Design review of a nanobody against a DUF424 family protein

The target is a DUF424 family protein from Candidatus Nanopusillus sp., and the chain used here may be just one domain of it. The site spans strands, a helical stretch and loops, mixing hydrophobic side chains with charged ones, most of them acidic. The binder is a nanobody of 124 residues. All structures and binding changes described here come from computation, and none has been observed experimentally.

Target sequence: MRAYINIYESLQGKIITLCDEELLGRTIKQSDMKYNIGEFYKGELVNLSKVDKEFFEDVSSIHAIGKNVIKRLLDIGIINREDLNKVRYIGDVPILLIFYV

Starting nanobody: QVQLVESGGGLVQAGGSLTLSCVASGRTAGLLAMGWFRQAPGKEREFVAAIRLLSDSTNYADSVKGRFTISRDDAKNTVYLQMNSLKPEETAVYYCAASVRPGGYDLVAAYAYWGQGTQVTVSS

In silico complex, binder last:
Amino acid sequence: MRAYINIYESLQGKIITLCDEELLGRTIKQSDMKYNIGEFYKGELVNLSKVDKEFFEDVSSIHAIGKNVIKRLLDIGIINREDLNKVRYIGDVPILLIFYV
Amino acid sequence: QVQLVESGGGLVQAGGSLTLSCVASGRTAGLLAMGWFRQAPGKEREFVAAIRLLSDSTNYADSVKGRFTISRDDAKNTVYLQMNSLKPEETAVYYCAASVRPGGYDLVAAYAYWGQGTQVTVSS
């Protein structure tokens, strides 16, 4: 299972984006609203099985879009079951934003 | 906070082979790529090969394609450069490098961490 990962530096730490491979470049819809999954999520295509908890050291926020990246974050213990209550949907696409400071 | 130590350099006859190793230690969890560069006397440091640690995708300089192979040991934070059919003009100090940001892995500027280098001398 593959995904795009990008890293941005901030004063509070790293901002890490994760996007399921198939979602980058798509326009997703809810009602009459459209959202294009674009450059913010564009990064390096990686194998999610190689992304472990230690990769997220010093992270200040996580921006995840797609069921596979969210599942990986849960599987490696970056998020817990309570964090799943923060998932939002645009159509059938799950989005999770987590801020640590 | 990442240390890189190269080994495996030495003297070899033209047409011969060497394997270089690079061990990464310290805070290695954020590394995205490791690569090899070389610098001959009086020349600028040039790209040889890179491997992306989260995909195992590889890139090579045109001058070494088909003769050099970059690989890694998943368990040991170690990257290898197998160099076959070596040429005298490949005499250089070979440097291991590591990156923490996506992209540009054929560019010196993309790498935050560097080893001290290992000498490779290819005799005629």

Numbering runs sequentially along each chain and follows no antibody scheme. In the starting design, the binder's CDR1 uses Arg27 to form salt bridges with target Glu57 and Asp58, while its Ala29 and Leu32 rest against target Glu54 and Phe55 respectively. In CDR2, Arg52 lies against target Glu44 and Asp56 pairs with target Lys50. Binder Leu54 nestles among target Val46, Lys50 and Phe55 and makes a backbone hydrogen bond with target Asn47. In CDR3, Tyr105 touches and hydrogen bonds to target Glu44. The framework's Arg72 sits near the like charge of target Lys50.

Every swap is in the binder, and each trial is compared with the parent sequence, meaning the best design up to that point.

With arginine in place of Leu107, predicted binding weakens sharply. Neither side chain at this CDR3 position keeps a steady contact with the target, and binder Pro102 even gains one with target Glu44. The contacts do not explain the loss, and the parent sequence stays.

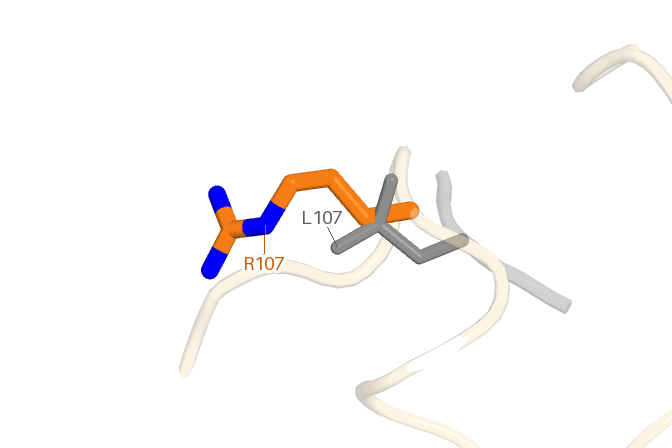
Arginine in place of Leu107, with the old side chain gray and the new one orange; target residues, blue in close-ups, are too distant to appear here. The close-ups each come from a single predicted structure, whose polar contacts are dashed; the description keeps to bonds found in a majority of the models.

In the event of asparagine in place of Arg52, phenylalanine in place of Leu54 and tryptophan in place of Asp56, affinity will probably fall steeply. The variant has no reliably modelled position on the target. These CDR2 swaps remove the charges facing target Glu44 and Lys50 and put a ring where leucine fits among target Val46, Lys50 and Phe55. Any of them could be responsible, and none is kept.

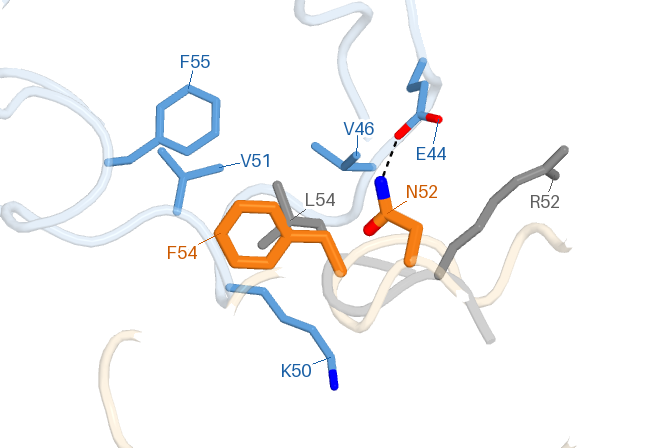
Asparagine in place of Arg52 and phenylalanine in place of Leu54, with target Glu44, Val46, Lys50, Val51 and Phe55.

Assuming the binder acquires leucine in place of Arg27 and glutamine in place of Tyr105, the complex is expected to be far less stable. No trustworthy arrangement of the chains emerges. Leucine cannot form arginine's salt bridges with target Glu57 and Asp58, and glutamine lacks the ring that lies against target Glu44. Both losses are plausible causes, and the parent sequence stands.

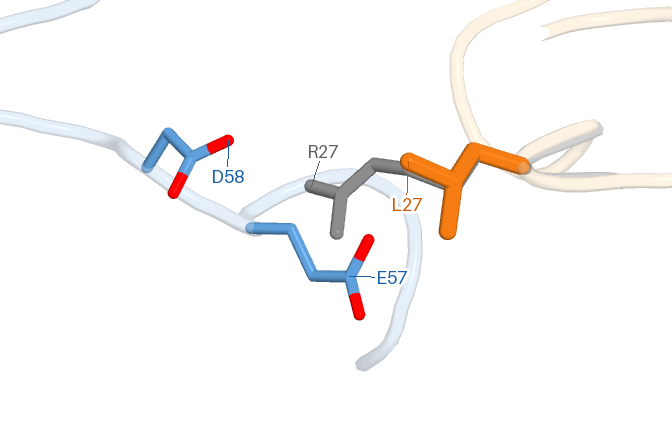
Leucine in place of Arg27, laid onto the earlier design's pose beside target Glu57 and Asp58.

The prediction is that methionine in place of Leu32, valine in place of Ser57 and tyrosine in place of Arg101 together strengthen binding. In CDR1, methionine keeps leucine's contact with target Phe55 and also reaches target Ile7. In CDR3, where arginine had no steady partner, tyrosine lies against target Ile7 and hydrogen bonds to target Glu9, and the neighboring Pro102 now meets that isoleucine too. Position 57 of the binder, in CDR2, has no lasting contact either way. Covering the hydrophobic Ile7 is a likely source of the gain, although no single swap can be credited. All three enter the parent sequence.

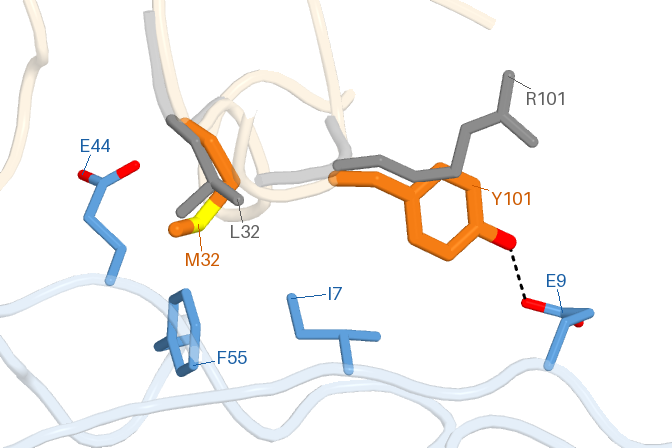
Methionine in place of Leu32 and tyrosine in place of Arg101, with target Ile7, Glu9, Glu44 and Phe55.

With isoleucine in place of Ala29, glutamine in place of Tyr101 and asparagine in place of Tyr105, computed binding weakens greatly. Isoleucine still touches target Glu54, but neither amide holds on to the target, so the tyrosines' contacts with target Ile7, Glu9 and Glu44 vanish. Hydrogen bonding ability alone may not replace a ring's reach and surface, though the isoleucine could also contribute. The swaps are dropped.

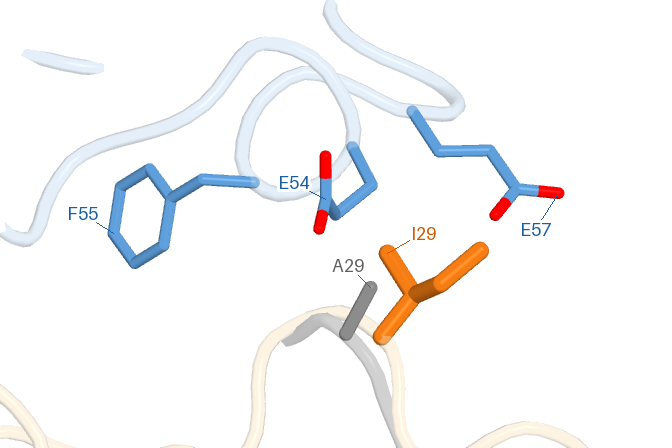
Isoleucine in place of Ala29, with target Glu54, Phe55 and Glu57.

In the event of tyrosine in place of Arg52, valine in place of Ser55 and threonine in place of Gly103, affinity will probably decrease a great deal. The binder's placement becomes uncertain. In the parent sequence, which stays, Arg52 lies against target Glu44, Gly103 grazes that same glutamate, and Ser55 brushes target Leu45 and Lys50. Lost charge and added bulk are both possible explanations.

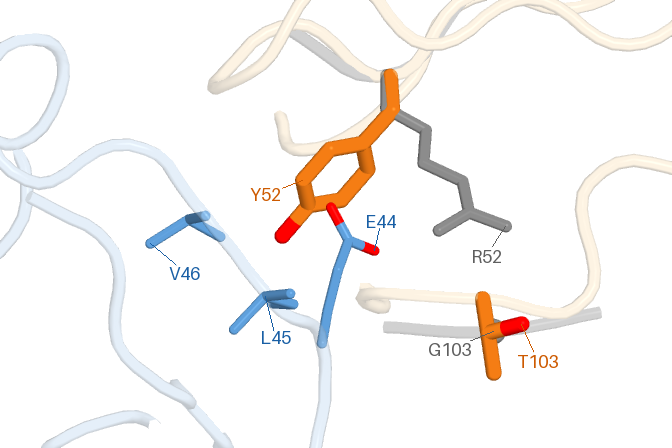
Tyrosine in place of Arg52 and threonine in place of Gly103, laid onto the earlier design's pose with target Glu44, Leu45 and Val46.

Assuming the binder acquires glutamine in place of Leu54, asparagine in place of Tyr101 and leucine in place of Pro102, the modelled complex will be much less stable. It has no dependable geometry. Polar amides replace side chains that cover target Val46, Phe55 and Ile7, and CDR3 loses the proline that meets target Ile7 and Glu44. The effects cannot be separated, and the parent sequence is unchanged.

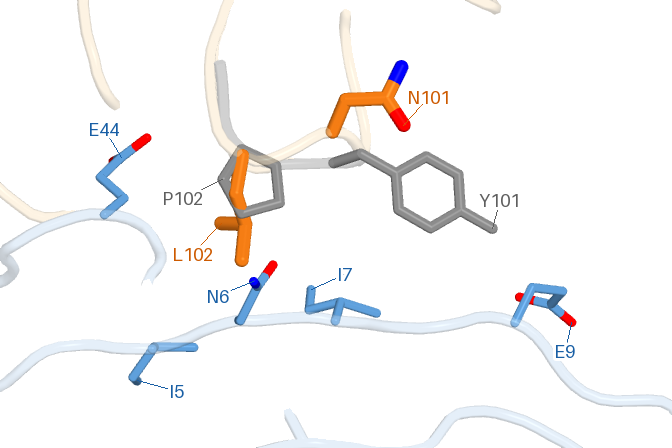
Asparagine in place of Tyr101 and leucine in place of Pro102, laid onto the earlier design's pose with target Ile5, Asn6, Ile7, Glu9 and Glu44.

The expectation is that aspartate in place of Ser55 and isoleucine in place of Tyr105 weaken binding severely. The variant cannot be placed with confidence. Serine only skims target Leu45 and Lys50, and although an aspartate might pair with that lysine, it adds negative charge against a largely acidic site. Isoleucine cannot supply tyrosine's hydrogen bond to target Glu44. Neither swap goes forward.

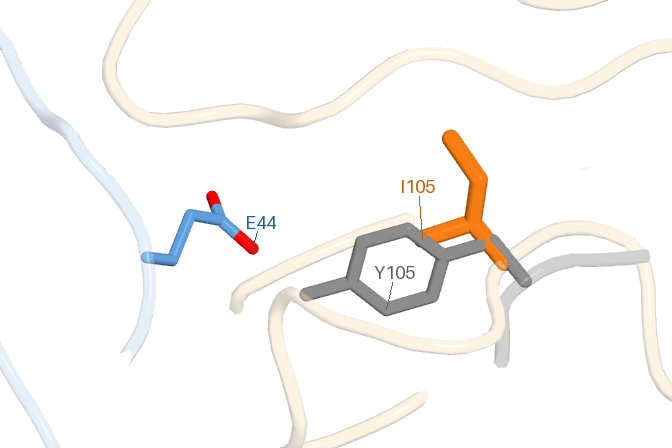
Isoleucine in place of Tyr105, laid onto the earlier design's pose beside target Glu44.

With leucine in place of Ala29, predicted binding drops by a wide margin. Leucine touches target Glu54 just as alanine does, and binder Pro102 picks up target Asn6, so the contacts offer no clear explanation. A larger hydrophobic group may fit poorly beside the glutamate, which would agree with the earlier isoleucine variant. Alanine stays.

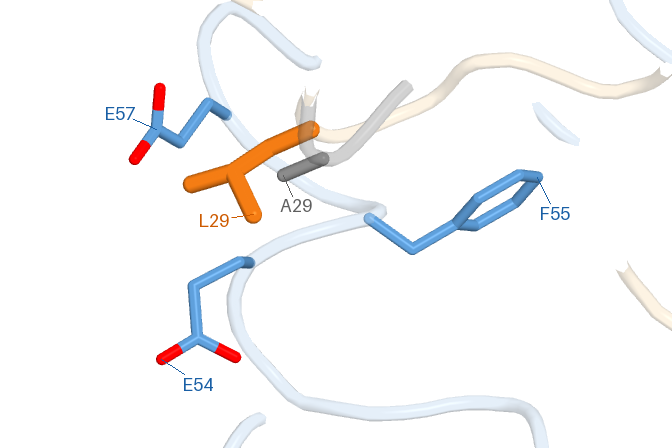
Leucine in place of Ala29, with target Glu54, Phe55 and Glu57.

In the event of valine in place of Ala29 and aspartate in place of Leu53, affinity will probably be much lower. No reliable bound arrangement is found. Valine again adds bulk beside target Glu54, while aspartate puts a charge at a CDR2 position that only grazes target Lys50 and may help support the loop. Either could be at fault, and both are set aside.

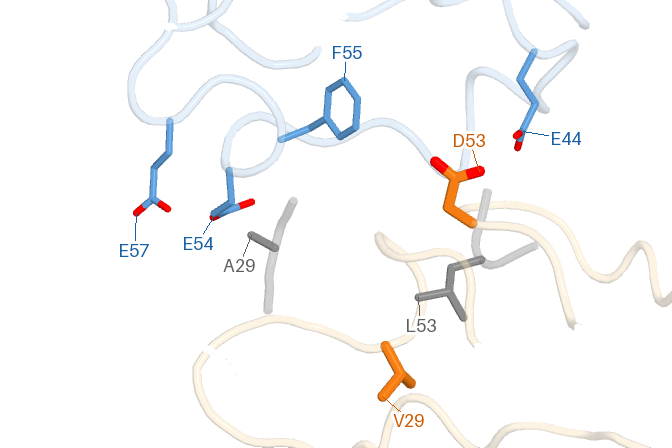
Valine in place of Ala29 and aspartate in place of Leu53, laid onto the earlier design's pose with target Glu44, Glu54, Phe55 and Glu57.

Assuming the binder acquires histidine in place of Arg52, the complex is predicted to be far less stable. This swap alone leaves the binder's position in doubt. Histidine is shorter and mostly uncharged, as are the asparagine and tyrosine tried here, which suggests that target Glu44 favors a long, positive neighbor. Arginine remains.

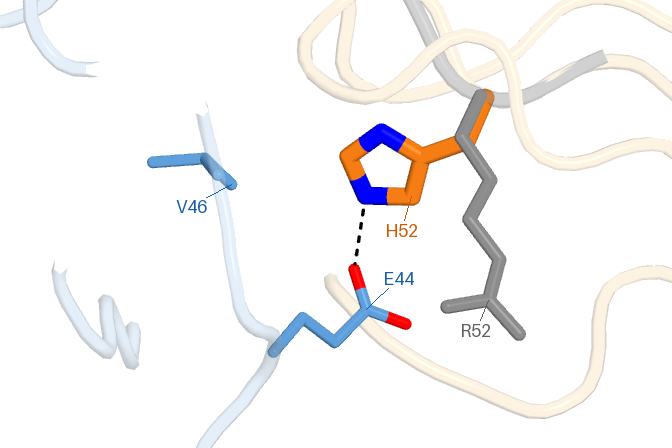
Histidine in place of Arg52, with target Glu44 and Val46.

The prediction is that lysine in place of Arg27 leaves binding about unchanged. Lysine keeps the salt bridges with target Glu57 and Asp58, so positive charge on a flexible side chain seems to matter more than arginine's particular shape. With no clear gain, the parent sequence keeps arginine.

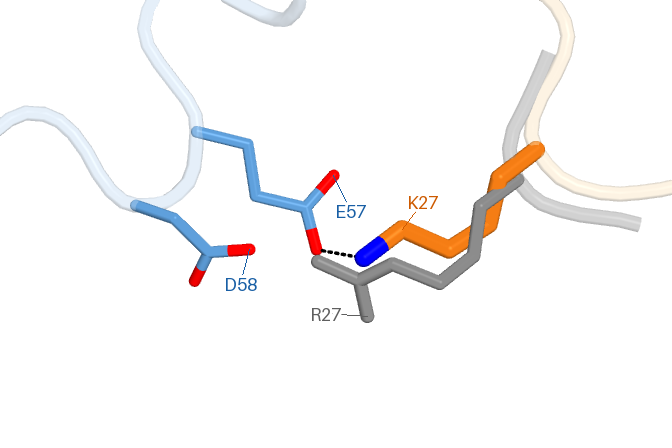
Lysine in place of Arg27, with target Glu57 and Asp58.

With lysine in place of Gly103, computed binding weakens drastically. Glycine just brushes target Glu44, so a positive charge might seem suitable, yet the variant finds no convincing seat on the target. CDR3 may need glycine's small size or backbone freedom here, which also fits the threonine variant. Glycine is retained.

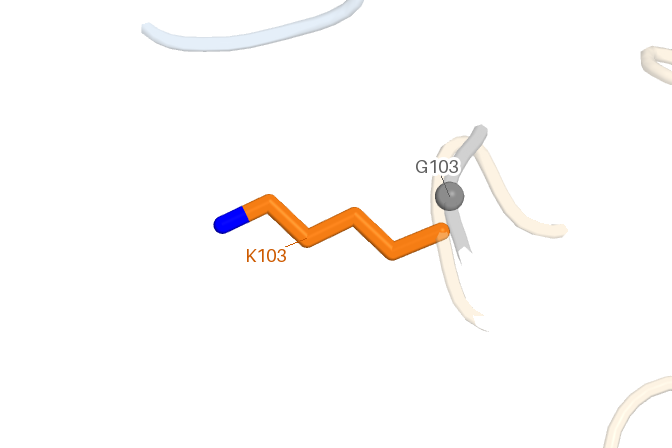
Lysine in place of Gly103, with no target residue near enough to be drawn.

In the event of alanine in place of Ser99, affinity will probably increase. Neither residue at this CDR3 position touches the target steadily, so the contacts do not account for the gain. Removing the hydroxyl may help the loop settle into its bound shape. Alanine joins the parent sequence.

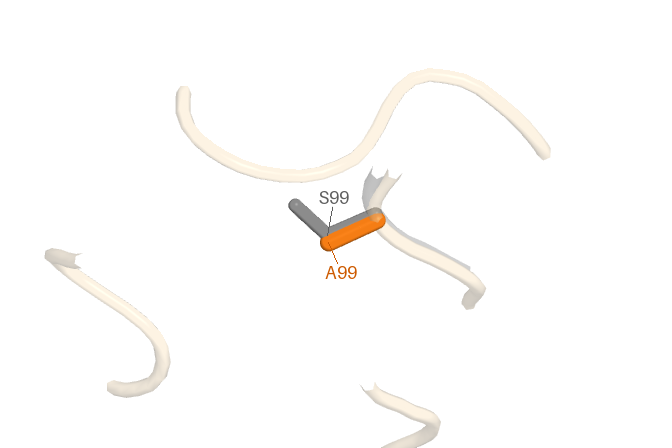
Alanine in place of Ser99, with no target residue near enough to be drawn.

Assuming the binder acquires isoleucine in place of Pro102, the complex is expected to be much less stable. Proline sits against target Asn6 and Ile7, whereas the isoleucine variant cannot be reliably positioned. Isoleucine is also hydrophobic, so the missing ingredient may be proline's compact ring and its restraint on the backbone. Proline stays.

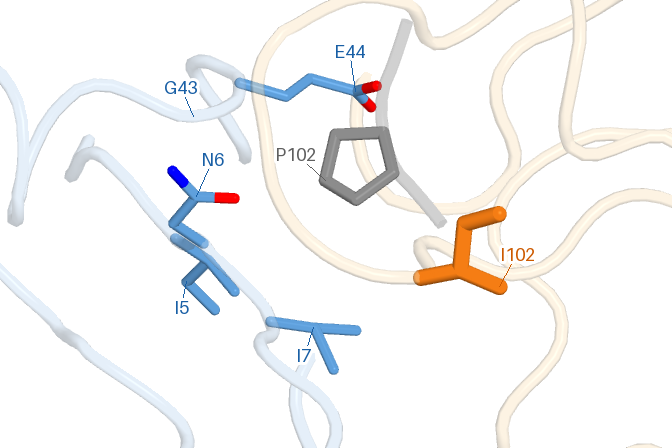
Isoleucine in place of Pro102, laid onto the earlier design's pose with target Ile5, Asn6, Ile7, Gly43 and Glu44.

The expectation is that lysine in place of Gly30 and arginine in place of Leu107 strengthen binding. The contacts leave this unexplained. In CDR1, glycine lightly touches target Lys14 and Phe55, while lysine sits near the like charge of that Lys14, normally an unfavorable arrangement. Arg107 still has no steady target contact. The same arginine fared badly alone in the starting design, so its effect may depend on the surrounding sequence, or the lysine may outweigh it. Both swaps are carried forward.

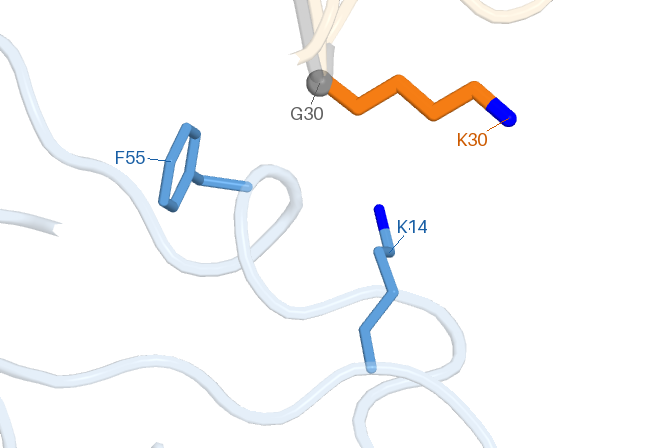
Lysine in place of Gly30, with target Lys14 and Phe55.

With asparagine in place of Arg27, alanine in place of Tyr101 and leucine in place of Pro102, predicted binding falls sharply. Asparagine gives up the salt bridges and only grazes target Glu57. Alanine loses tyrosine's hold on target Ile7 and Glu9, and leucine keeps proline's contact with target Asn6 but trades Ile7 for Glu44. The acidic loop and the hydrophobic strand both lose partners, which probably explains the drop. The parent sequence stands.

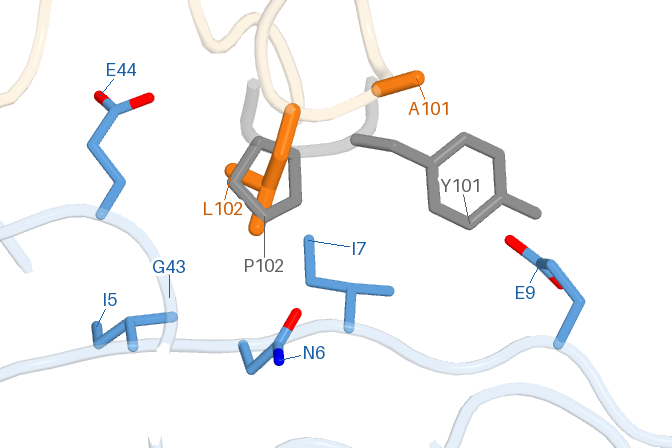
Alanine in place of Tyr101 and leucine in place of Pro102, with target Ile5, Asn6, Ile7, Glu9, Gly43 and Glu44.

In the event of isoleucine in place of Leu54, leucine in place of Ser55 and tryptophan in place of Tyr105, affinity will probably decrease greatly. The modelled placement is again unreliable. Isoleucine branches next to the backbone that bonds to target Asn47, leucine adds bulk where serine skims target Leu45 through Asn47 and Lys50, and tryptophan lacks tyrosine's hydroxyl for target Glu44. The blame cannot be assigned, and none is kept.

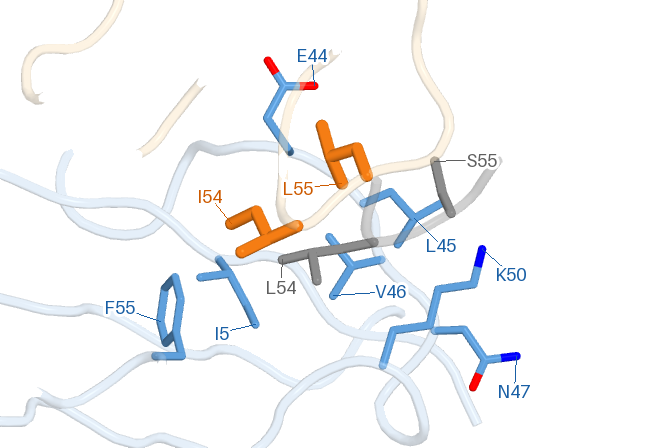
Isoleucine in place of Leu54 and leucine in place of Ser55, with target Ile5, Glu44, Leu45, Val46, Asn47, Lys50 and Phe55.

The best design overall differs from the start by Lys30, Met32, Val57, Ala99, Tyr101 and Arg107. It is predicted to bind far better than the starting nanobody, and its interface is modelled with confidence.

Final nanobody: QVQLVESGGGLVQAGGSLTLSCVASGRTAKLMAMGWFRQAPGKEREFVAAIRLLSDVTNYADSVKGRFTISRDDAKNTVYLQMNSLKPEETAVYYCAAAVYPGGYDRVAAYAYWGQGTQVTVSS

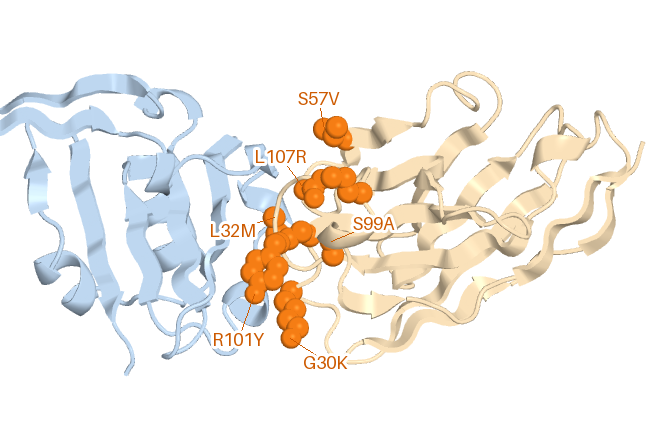
The whole final complex, with the target pale blue, the binder pale orange and the side chains that differ from the start as orange spheres.

Against this target, the predictions favor charges matched to the site's acidic residues and close cover of its hydrophobic ones. The binder does well with arginine or lysine at 27 for target Glu57 and Asp58, and with Arg52 beside target Glu44. Its Met32, Tyr101 and Pro102 gather around target Ile7, with the methionine also reaching target Glu44 and Phe55 and the tyrosine bonding to target Glu9. Binder Leu54 covers target Val46 and Phe55, Asp56 pairs with target Lys50, and Tyr105 bonds to target Glu44. These three look worth keeping, though they are only ever changed alongside other residues.

The predictions also favor small residues at binder positions 29 and 103, and alanine over serine at 99. Lys30 and Arg107 are supported only as a pair, and Val57 only as part of its group. They argue against added bulk at Ala29 or Gly103, loss of positive charge at 27 or 52, and replacement of Pro102 or the contacting tyrosines.